# Design review: a nanobody against a bacterial ferredoxin-domain protein

The target was a bacterial (2Fe-2S) ferredoxin domain-containing protein.

Target sequence: MGKKLYDVAMVLVDSQTCKVAVFVCVNDRQTERASCAKVGGLEFYQQLKEKVKTLGLYNTHWITRTGCLGFCNSVGTTVAVFKKGQDPIWYNEVKMEHLETIWKEITS

Starting nanobody (VHH), numbered sequentially along the chain: QVQLQESGGGLVQAGGSLRLSCAASGSIDSDYAMGWYRQAPGKQRELVAVIYNDIINYADSVKGRFTISRDNAKNTVYLQMDSLRPEDTAVYYCNAFNLIYPEYNYWGQGTQVTVSS

This is the structural model for those sequences.
């Protein structure tokens, strides 16, 4: 009687093309409490995503919207930037006025 | 205000080469992506190549055959097109797009590239 192998119903994906992964909190609590959605997280995400799309960089520059990243507040959203081969950078209280700064970090 | 002028299009035999140039008049700074798009009859305009600071990206269909470059002193972007195929036949448009202020988006009038078999 041969050994049964466990069925592994998942596959590996090749992430070697990813140069930058960016996480933008768009968490929405649906209450009066502070949340990233109430402070413009979704708009910030959309603006980054459109720039990546415009340059055709979606295979190398991954922009991902998320739920809570642990820093929700009433001032601005949270953005985490993970560049291949570098320590991650965490920004908090991010508003639309910071779009240029973060975009330049993502593309440097 | 930016004006873009393409040059270098024409008729070429398959396997041949052309070099397109796009000269920009006006203020182009490091916030601008510059690039080339093409449109064949009955098809949508598609990205061919883009350059933004140190980032360069190509459409899969032209990788290894086309090379984009930029001369910042001349405010000009180039597209070297080698190993041309009939499928590369299109009007080629230069584009300058401000990634910080997206209302600043400029297009040239286009230059025809025709590749005969």
């Amino acid at each position: 009687m041969g050994k049964k192998l466990y069925d592994v119903a998942m596959v590996l994906v090749d992430s070697q093309t990813c140069k930058v992964a960016v996480f933008v909190c768009v968490n929405d609590r649906q209450t009066e409490r502070a949340s990233c959605a109430k402070v413009g997280g979704l708009e910030f995400y959309q603006q980054l995503k459109e720039k990546v799309k415009t340059l055709g960089l979606y295979n190398t520059h991954w922009i991902t919207r998320t739920g809570c990243l642990g820093f929700c507040n009433s001032v601005g959203t949270t953005v985490a930037v993970f560049k291949k081969g570098q320590d991650p950078i965490w920004y908090n209280e991010v508003k639309m006025e910071h779009l240029e700064t973060i975009w330049k970090e993502i593309t440097s | 205000q930016v004006q873009l002028q393409e040059s270098g299009g024409g008729l070429v035999q398959a396997g041949g080469s052309l070099r397109l140039s796009c000269a920009a008049s006006g203020s182009i700074d490091s916030d601008y992506a510059m690039g080339w798009y093409r449109q064949a009859p009955g098809k949508q305009r598609e990205l061919v190549a883009v350059i933004y600071n140190d980032i360069i990206n190509y459409a899969d269909s032209v990788k290894g055959r086309f090379t984009i470059s930029r001369d910042n002193a001349k405010n000009t972007v180039y597209l070297q097109m080698d190993s041309l195929r009939p499928e590369d036949t299109a009007v080629y448009y230069c584009n300058a797009f401000n990634l910080i202020y997206p209302e600043y988006n400029y297009w040239g009038q286009g230059t025809q590239v025709t590749v005969s078999s």

All structures and binding outcomes described here were predicted by computation, and none was measured.

## CDR2 and CDR3 against the target's helices

The first variant combined A33->G in the binder's CDR1 with L99->K in CDR3, and was predicted to be severely damaging compared with the starting design. Binder L99 had rested against target K51, L55 and W103, with a hydrogen bond from its backbone to K51, while binder A33 only grazed L55. After the changes, the nanobody could not be placed reliably on the target. Burying a charged lysine beside leucine and tryptophan was a likely cost, but glycine could also have loosened CDR1, and the two effects were not separated. The starting sequence remained the working design.

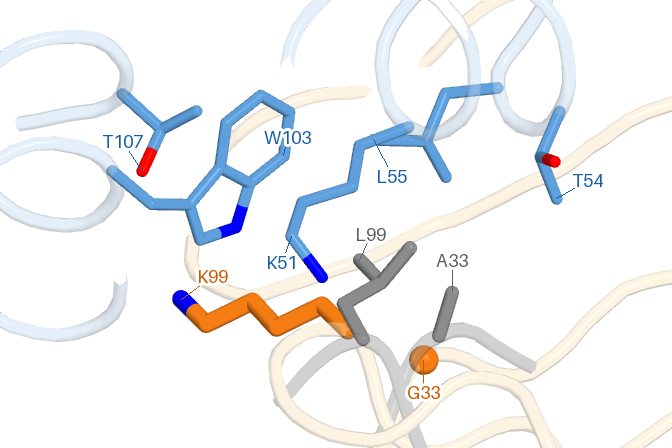
Binder changes L99->K and A33->G are laid onto the earlier design's pose, with old side chains in gray, new ones in orange, and target K51, T54, L55, W103 and T107 in blue. Each close-up shows one of several predicted models, with close polar atoms joined by dashes; the text counts only contacts that most of the models share.

F97->W, in the binder's CDR3, was computed to be unfavorable. The phenylalanine had lain against T54 on a target helix, whereas the tryptophan variant had no dependable binding geometry. The larger double ring may have been hard to accommodate beside that threonine, and the change was dropped.

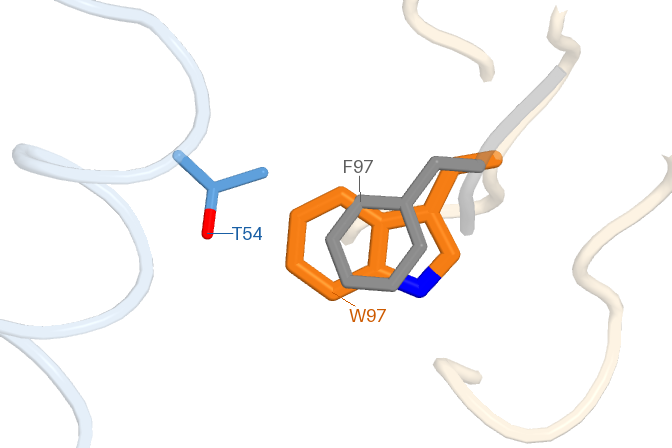
Binder change F97->W is shown with target T54.

For Y52->F in CDR2, the predicted effect was strongly negative. Binder Y52 had contacted target L55, W103 and T107 and formed a hydrogen bond with W103. Phenylalanine keeps the ring and lacks only the hydroxyl, yet no convincing complex emerged. This suggested that the polar tip helped fix the ring within a largely hydrophobic patch. The working design kept its tyrosine.

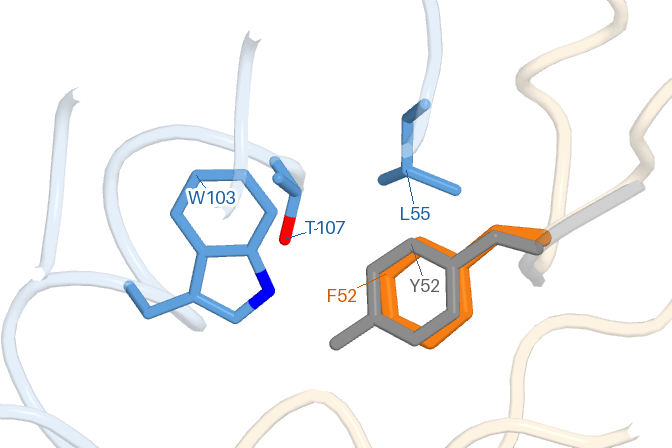
Binder change Y52->F appears beside target L55, W103 and T107.

Predicted affinity was lower with I100->L in CDR3. Binder I100 had leaned on target E100, and with leucine the binding mode became uncertain. The two side chains are equal in size and similarly hydrophobic but branch at different carbons, so shape or loop conformation may have mattered. The contacts offered no firmer explanation, and isoleucine stayed.

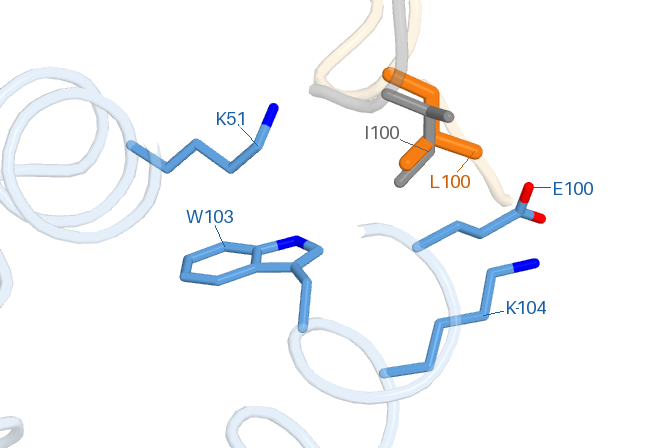
Target K51, E100, W103 and K104 are drawn around binder change I100->L.

With V50->M in CDR2, the modelled interface deteriorated sharply. Binder V50 had made a hydrophobic contact with target L55, but the methionine variant did not settle into a credible orientation. A long, flexible side chain perhaps fitted poorly where a compact, branched one had met the leucine. This change was not carried forward.

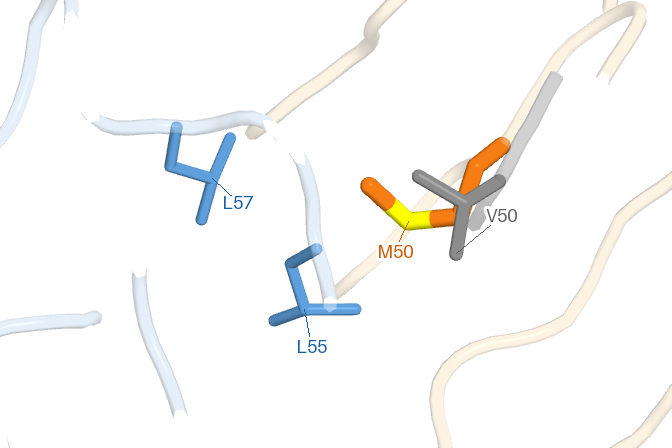
Binder change V50->M is shown near target L55 and L57.

Y52->F and F97->W were then made together, across CDR2 and CDR3, and the pair was predicted to be damaging. It removed the hydroxyl from the binder tyrosine that hydrogen-bonded to target W103 and enlarged the ring next to target T54, leaving no trustworthy placement. The setback was smaller than for Y52->F alone, a difference the contacts did not explain. Neither change was adopted.

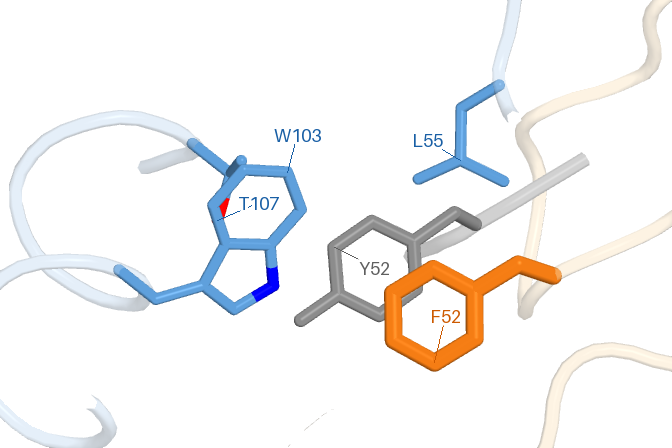
The binder's Y52->F change from this pair is drawn with target L55, W103 and T107.

The CDR3 change L99->F had a negative predicted effect. Binder L99 had fitted among target K51, L55 and W103, and no comparable arrangement could be established for phenylalanine. Since the replacement was also nonpolar, hydrophobicity alone seemed insufficient here. A broad, rigid ring probably matched the space less well than branched leucine, which was retained.

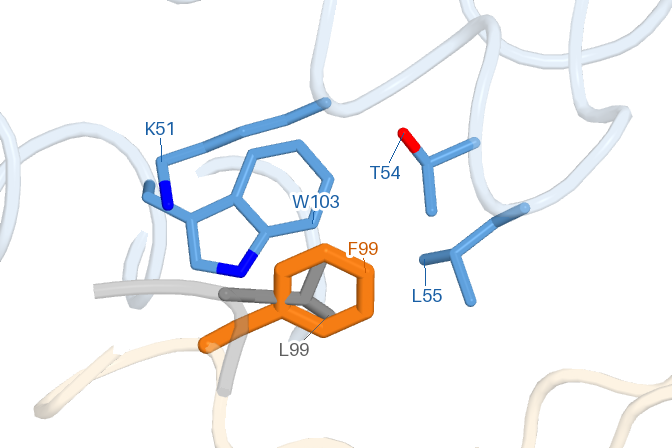
Binder change L99->F appears among target K51, T54, L55 and W103.

Y52->G in CDR2 was computed to be highly unfavorable. Glycine removed the whole side chain that had covered target L55, W103 and T107, including its hydrogen bond to W103, and the complex became poorly defined. Added backbone flexibility may have compounded the loss. Together with the phenylalanine result, this pointed to a need for the complete tyrosine, with the ring holding the hydroxyl in position. The working design was unchanged.

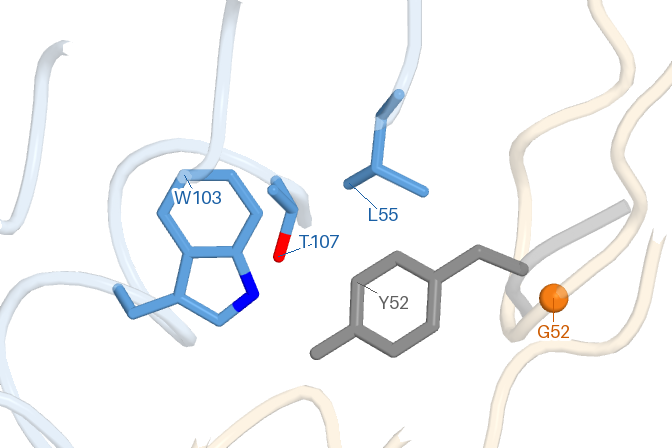
Target L55, W103 and T107 are shown with binder change Y52->G.

A variant pairing V50->I in CDR2 with I100->M in CDR3 was predicted to be advantageous. Binder I50 kept valine's contact with target L55. Where binder I100 had met only target E100, methionine also reached K51 and W103, and the neighboring binder L99 gained a contact with target T54. The unbranched methionine plausibly stretched across the nonpolar parts of these helical residues, while isoleucine added a carbon without giving up valine's branching near the backbone. Neither change was tried alone, so the gain belonged to the pair, and both entered the working design.

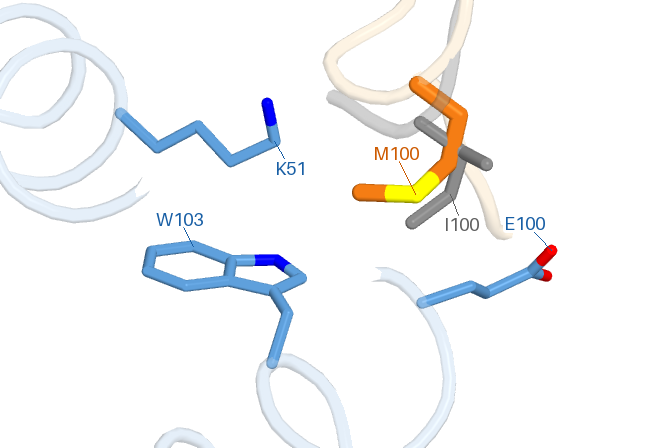
The binder's I100->M change is drawn with target K51, E100 and W103.

M100->V and Y104->L, both in the binder's CDR3, gave lower predicted affinity than this new working design. Binder M100 had spanned target K51, E100 and W103, whereas binder Y104 had no persistent contact with the target. The variant's position on the target was unresolved. Valine may have been too short to replace methionine, although losing the tyrosine could also have altered the loop's shape. Both changes were discarded.

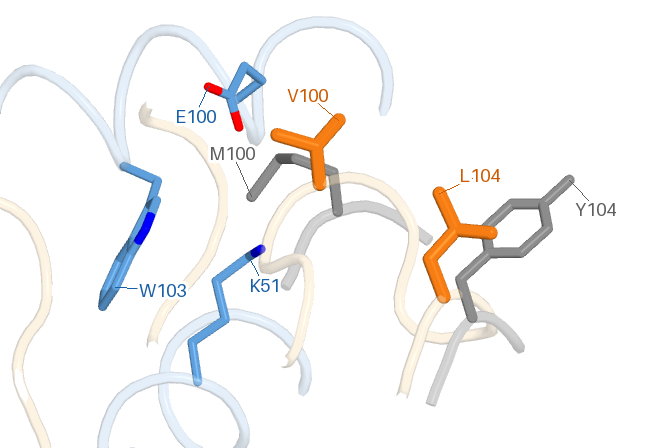
Binder changes M100->V and Y104->L appear with target K51, E100 and W103.

## CDR1 and CDR3 around target E100

With D31->R in CDR1, the modelled interface improved. Binder D31 had formed a salt bridge with target K104, but it also sat close to the like charge of target E100. Arginine gave up the K104 pairing and formed a salt bridge with E100. Reversing the charge thus appeared to turn a repulsion into an attraction, and the long side chain may have helped it reach the glutamate while avoiding the lysine. R31 joined I50 and M100 in the working design.

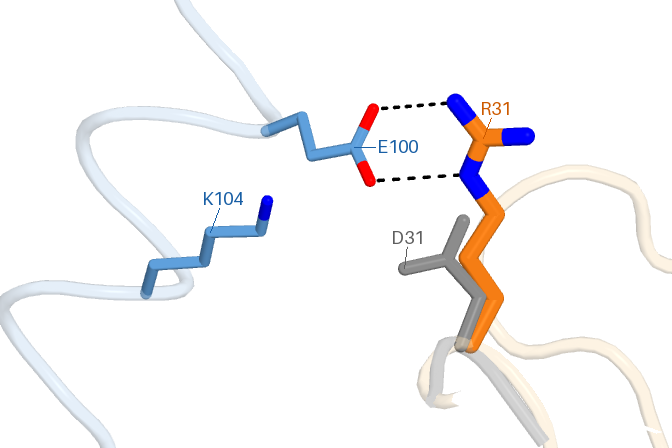
Binder change D31->R is shown with target E100 and K104.

M100->Y in CDR3 was predicted to be very damaging. In the updated working design, binder M100 lay against target K51, E100 and the target's own L99. Tyrosine left the nanobody without a well-supported binding mode. Its bulky ring probably could not follow this surface as a flexible methionine could, and M100 was kept.

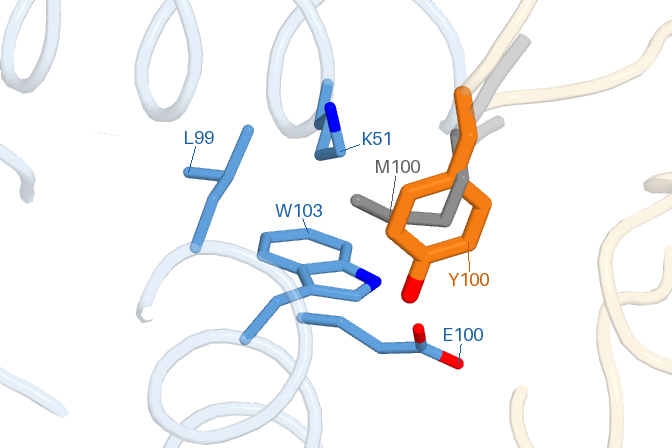
Target K51, L99, E100 and W103 are drawn around binder change M100->Y.

The CDR3 combination of F97->Y and M100->V had a strongly negative predicted effect. Binder Y97 still met target T54, as phenylalanine had, but binder V100 touched only target E100 and lost methionine's contacts with target K51 and L99. That shrinkage fitted the idea that position 100 needed reach. An unfavorable setting for the new hydroxyl at 97 could not be excluded, however, because valine was never tested alone. Neither change was retained.

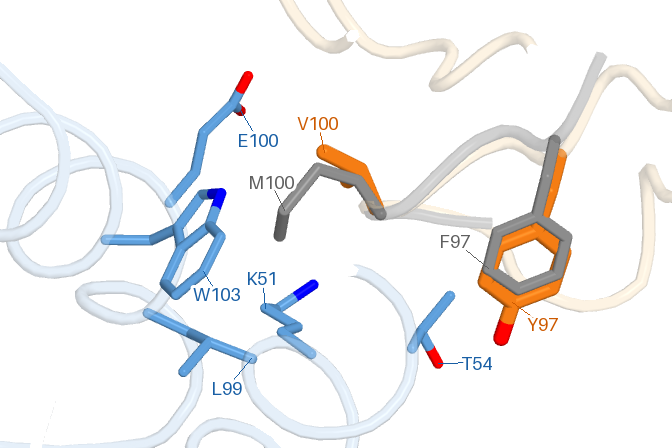
Binder changes M100->V and F97->Y are shown with target K51, T54, L99, E100 and W103.

## CDR3 beside target K51 and T54

F97->Q in CDR3 was computed to be favorable. Phenylalanine had pressed against target T54, while glutamine only brushed it. Nearby, binder L99 gained packing against target W103 and lost it against K51, although its backbone hydrogen bond to K51 remained. Glutamine's own contacts did not account for the gain. One possibility was that a slimmer, more flexible polar residue let the loop settle with L99 closer to the tryptophan. Q97 became part of the working design.

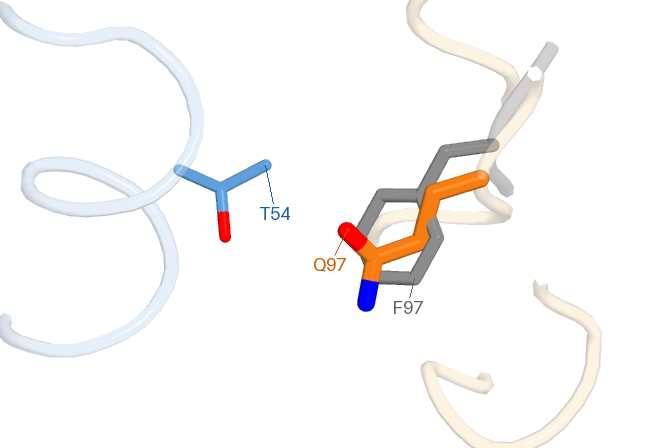
Binder change F97->Q appears next to target T54.

Predicted affinity was much lower after L99->P in CDR3. Proline preserved the backbone hydrogen bond to target K51 and the contacts with L55 and W103, but no longer reached T54. Elsewhere, binder Q97 came against target L55, binder R31 lost its salt bridge to target E100, and binder N57 lost its hydrogen bond to the backbone of target L55. Proline restricts backbone geometry, so it may have shifted the nanobody enough to disturb polar contacts in the other loops. Leucine stayed in place.

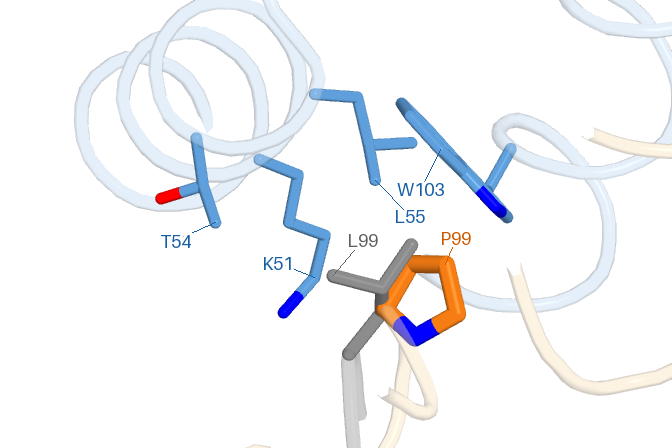
Binder change L99->P is drawn among target K51, T54, L55 and W103.

## CDR2 and the target loop at G56 and L57

When I55->V and N57->R were introduced together in CDR2, the modelled interface deteriorated greatly. Binder I55 had nestled against target L57 and T107. Binder N57 had hydrogen-bonded to the backbone of target L55 and G56 while also touching L57. No reliable complex was obtained for the variant. Valine may have thinned the hydrophobic contact, and arginine may have been too long to reproduce the backbone bonds, but their shares of the loss were unknown. The pair was set aside.

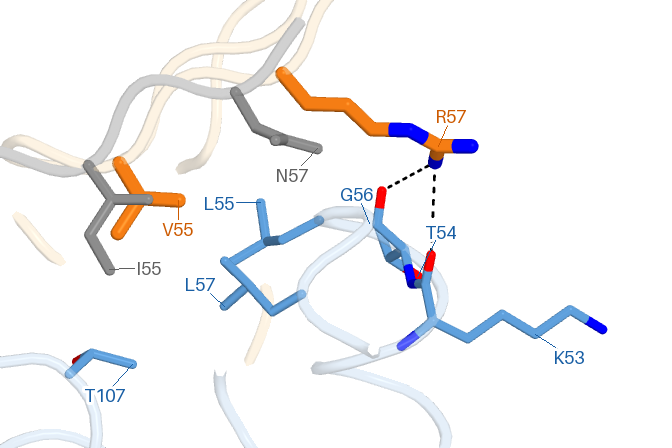
Binder changes N57->R and I55->V appear with target K53, T54, L55, G56, L57 and T107.

N57->W in CDR2, combined with Q97->S in CDR3, was computed to be very unfavorable. The variant replaced the amide that had bonded to the backbone of target L55 and G56 with a large ring, and shortened a residue that had only skimmed target T54. Its placement was too uncertain to interpret. The earlier contacts made tryptophan the likelier cause, but position 97 had already influenced an outcome with little direct contact, so serine could have contributed. The working design kept N57 and Q97.

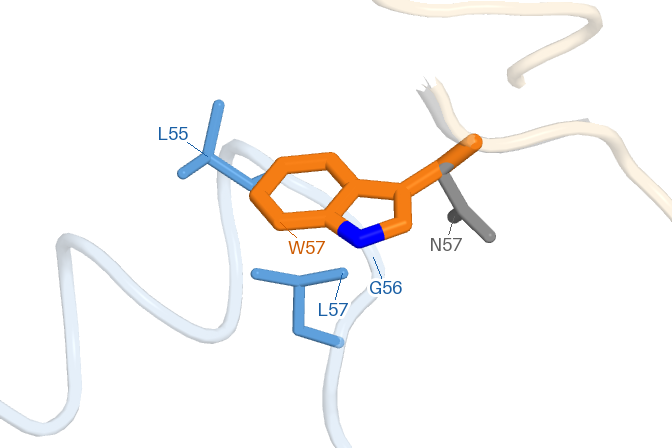
Binder change N57->W is laid onto the earlier design's pose beside target L55, G56 and L57.

For N57->V in CDR2, the predicted effect was negative. Valine maintained the contact with target L57, but its nonpolar side chain could not make asparagine's hydrogen bonds to the backbone of target L55 and G56. Because packing survived this single change, the result was the clearest sign that those bonds contributed to predicted binding. Asparagine was retained.

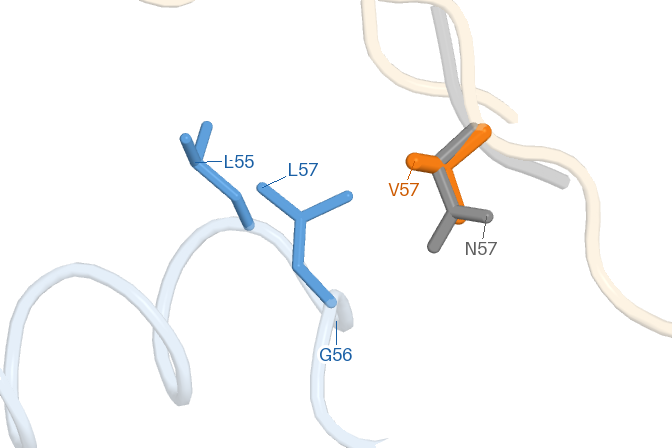
Target L55, G56 and L57 are shown with binder change N57->V.

## The interface as a whole

The best design carried D31->R, V50->I, F97->Q and I100->M. It was computed to be far more favorable than the starting nanobody, although confidence in its modelled interface was only moderate.

Final sequence: QVQLQESGGGLVQAGGSLRLSCAASGSIDSRYAMGWYRQAPGKQRELVAIIYNDIINYADSVKGRFTISRDNAKNTVYLQMDSLRPEDTAVYYCNAQNLMYPEYNYWGQGTQVTVSS

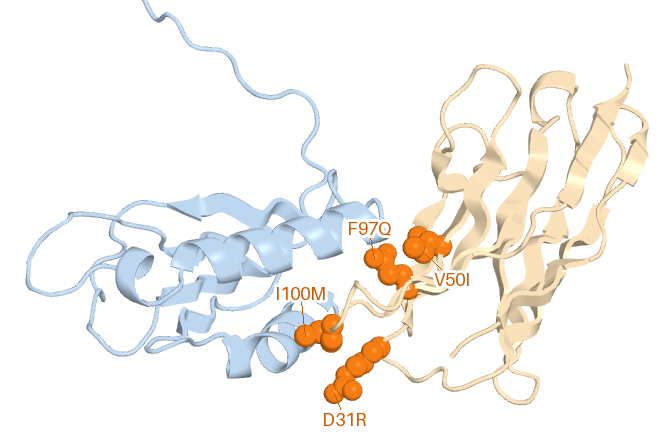
The whole final complex is shown with the target in pale blue, the binder in pale orange, and the side chains that differ from the start as orange spheres.

The predictions favored a binder that covered target L55 and W103 with closely fitting, largely hydrophobic side chains. That meant tyrosine at binder position 52, with its hydrogen bond to W103, leucine at 99, and a compact branched residue at 50. Isoleucine at 50 was favored together with a flexible methionine at 100, which extended across target K51, E100 and W103. Binder I55 continued the packing onto target L57 and T107, though its role was never isolated.

Around that center, the predictions favored arginine at binder position 31 to pair with target E100, asparagine at 57 to bond with the backbone of target L55 and G56, and glutamine over an aromatic ring at 97. They argued against removing the hydroxyl or ring at binder position 52, and against methionine at 50, tryptophan at 97, phenylalanine or proline at 99, leucine or tyrosine at 100, and valine at 57. Lysine at 99, valine at 100, and arginine or tryptophan at 57 also looked worth avoiding, although those predictions came only from paired changes.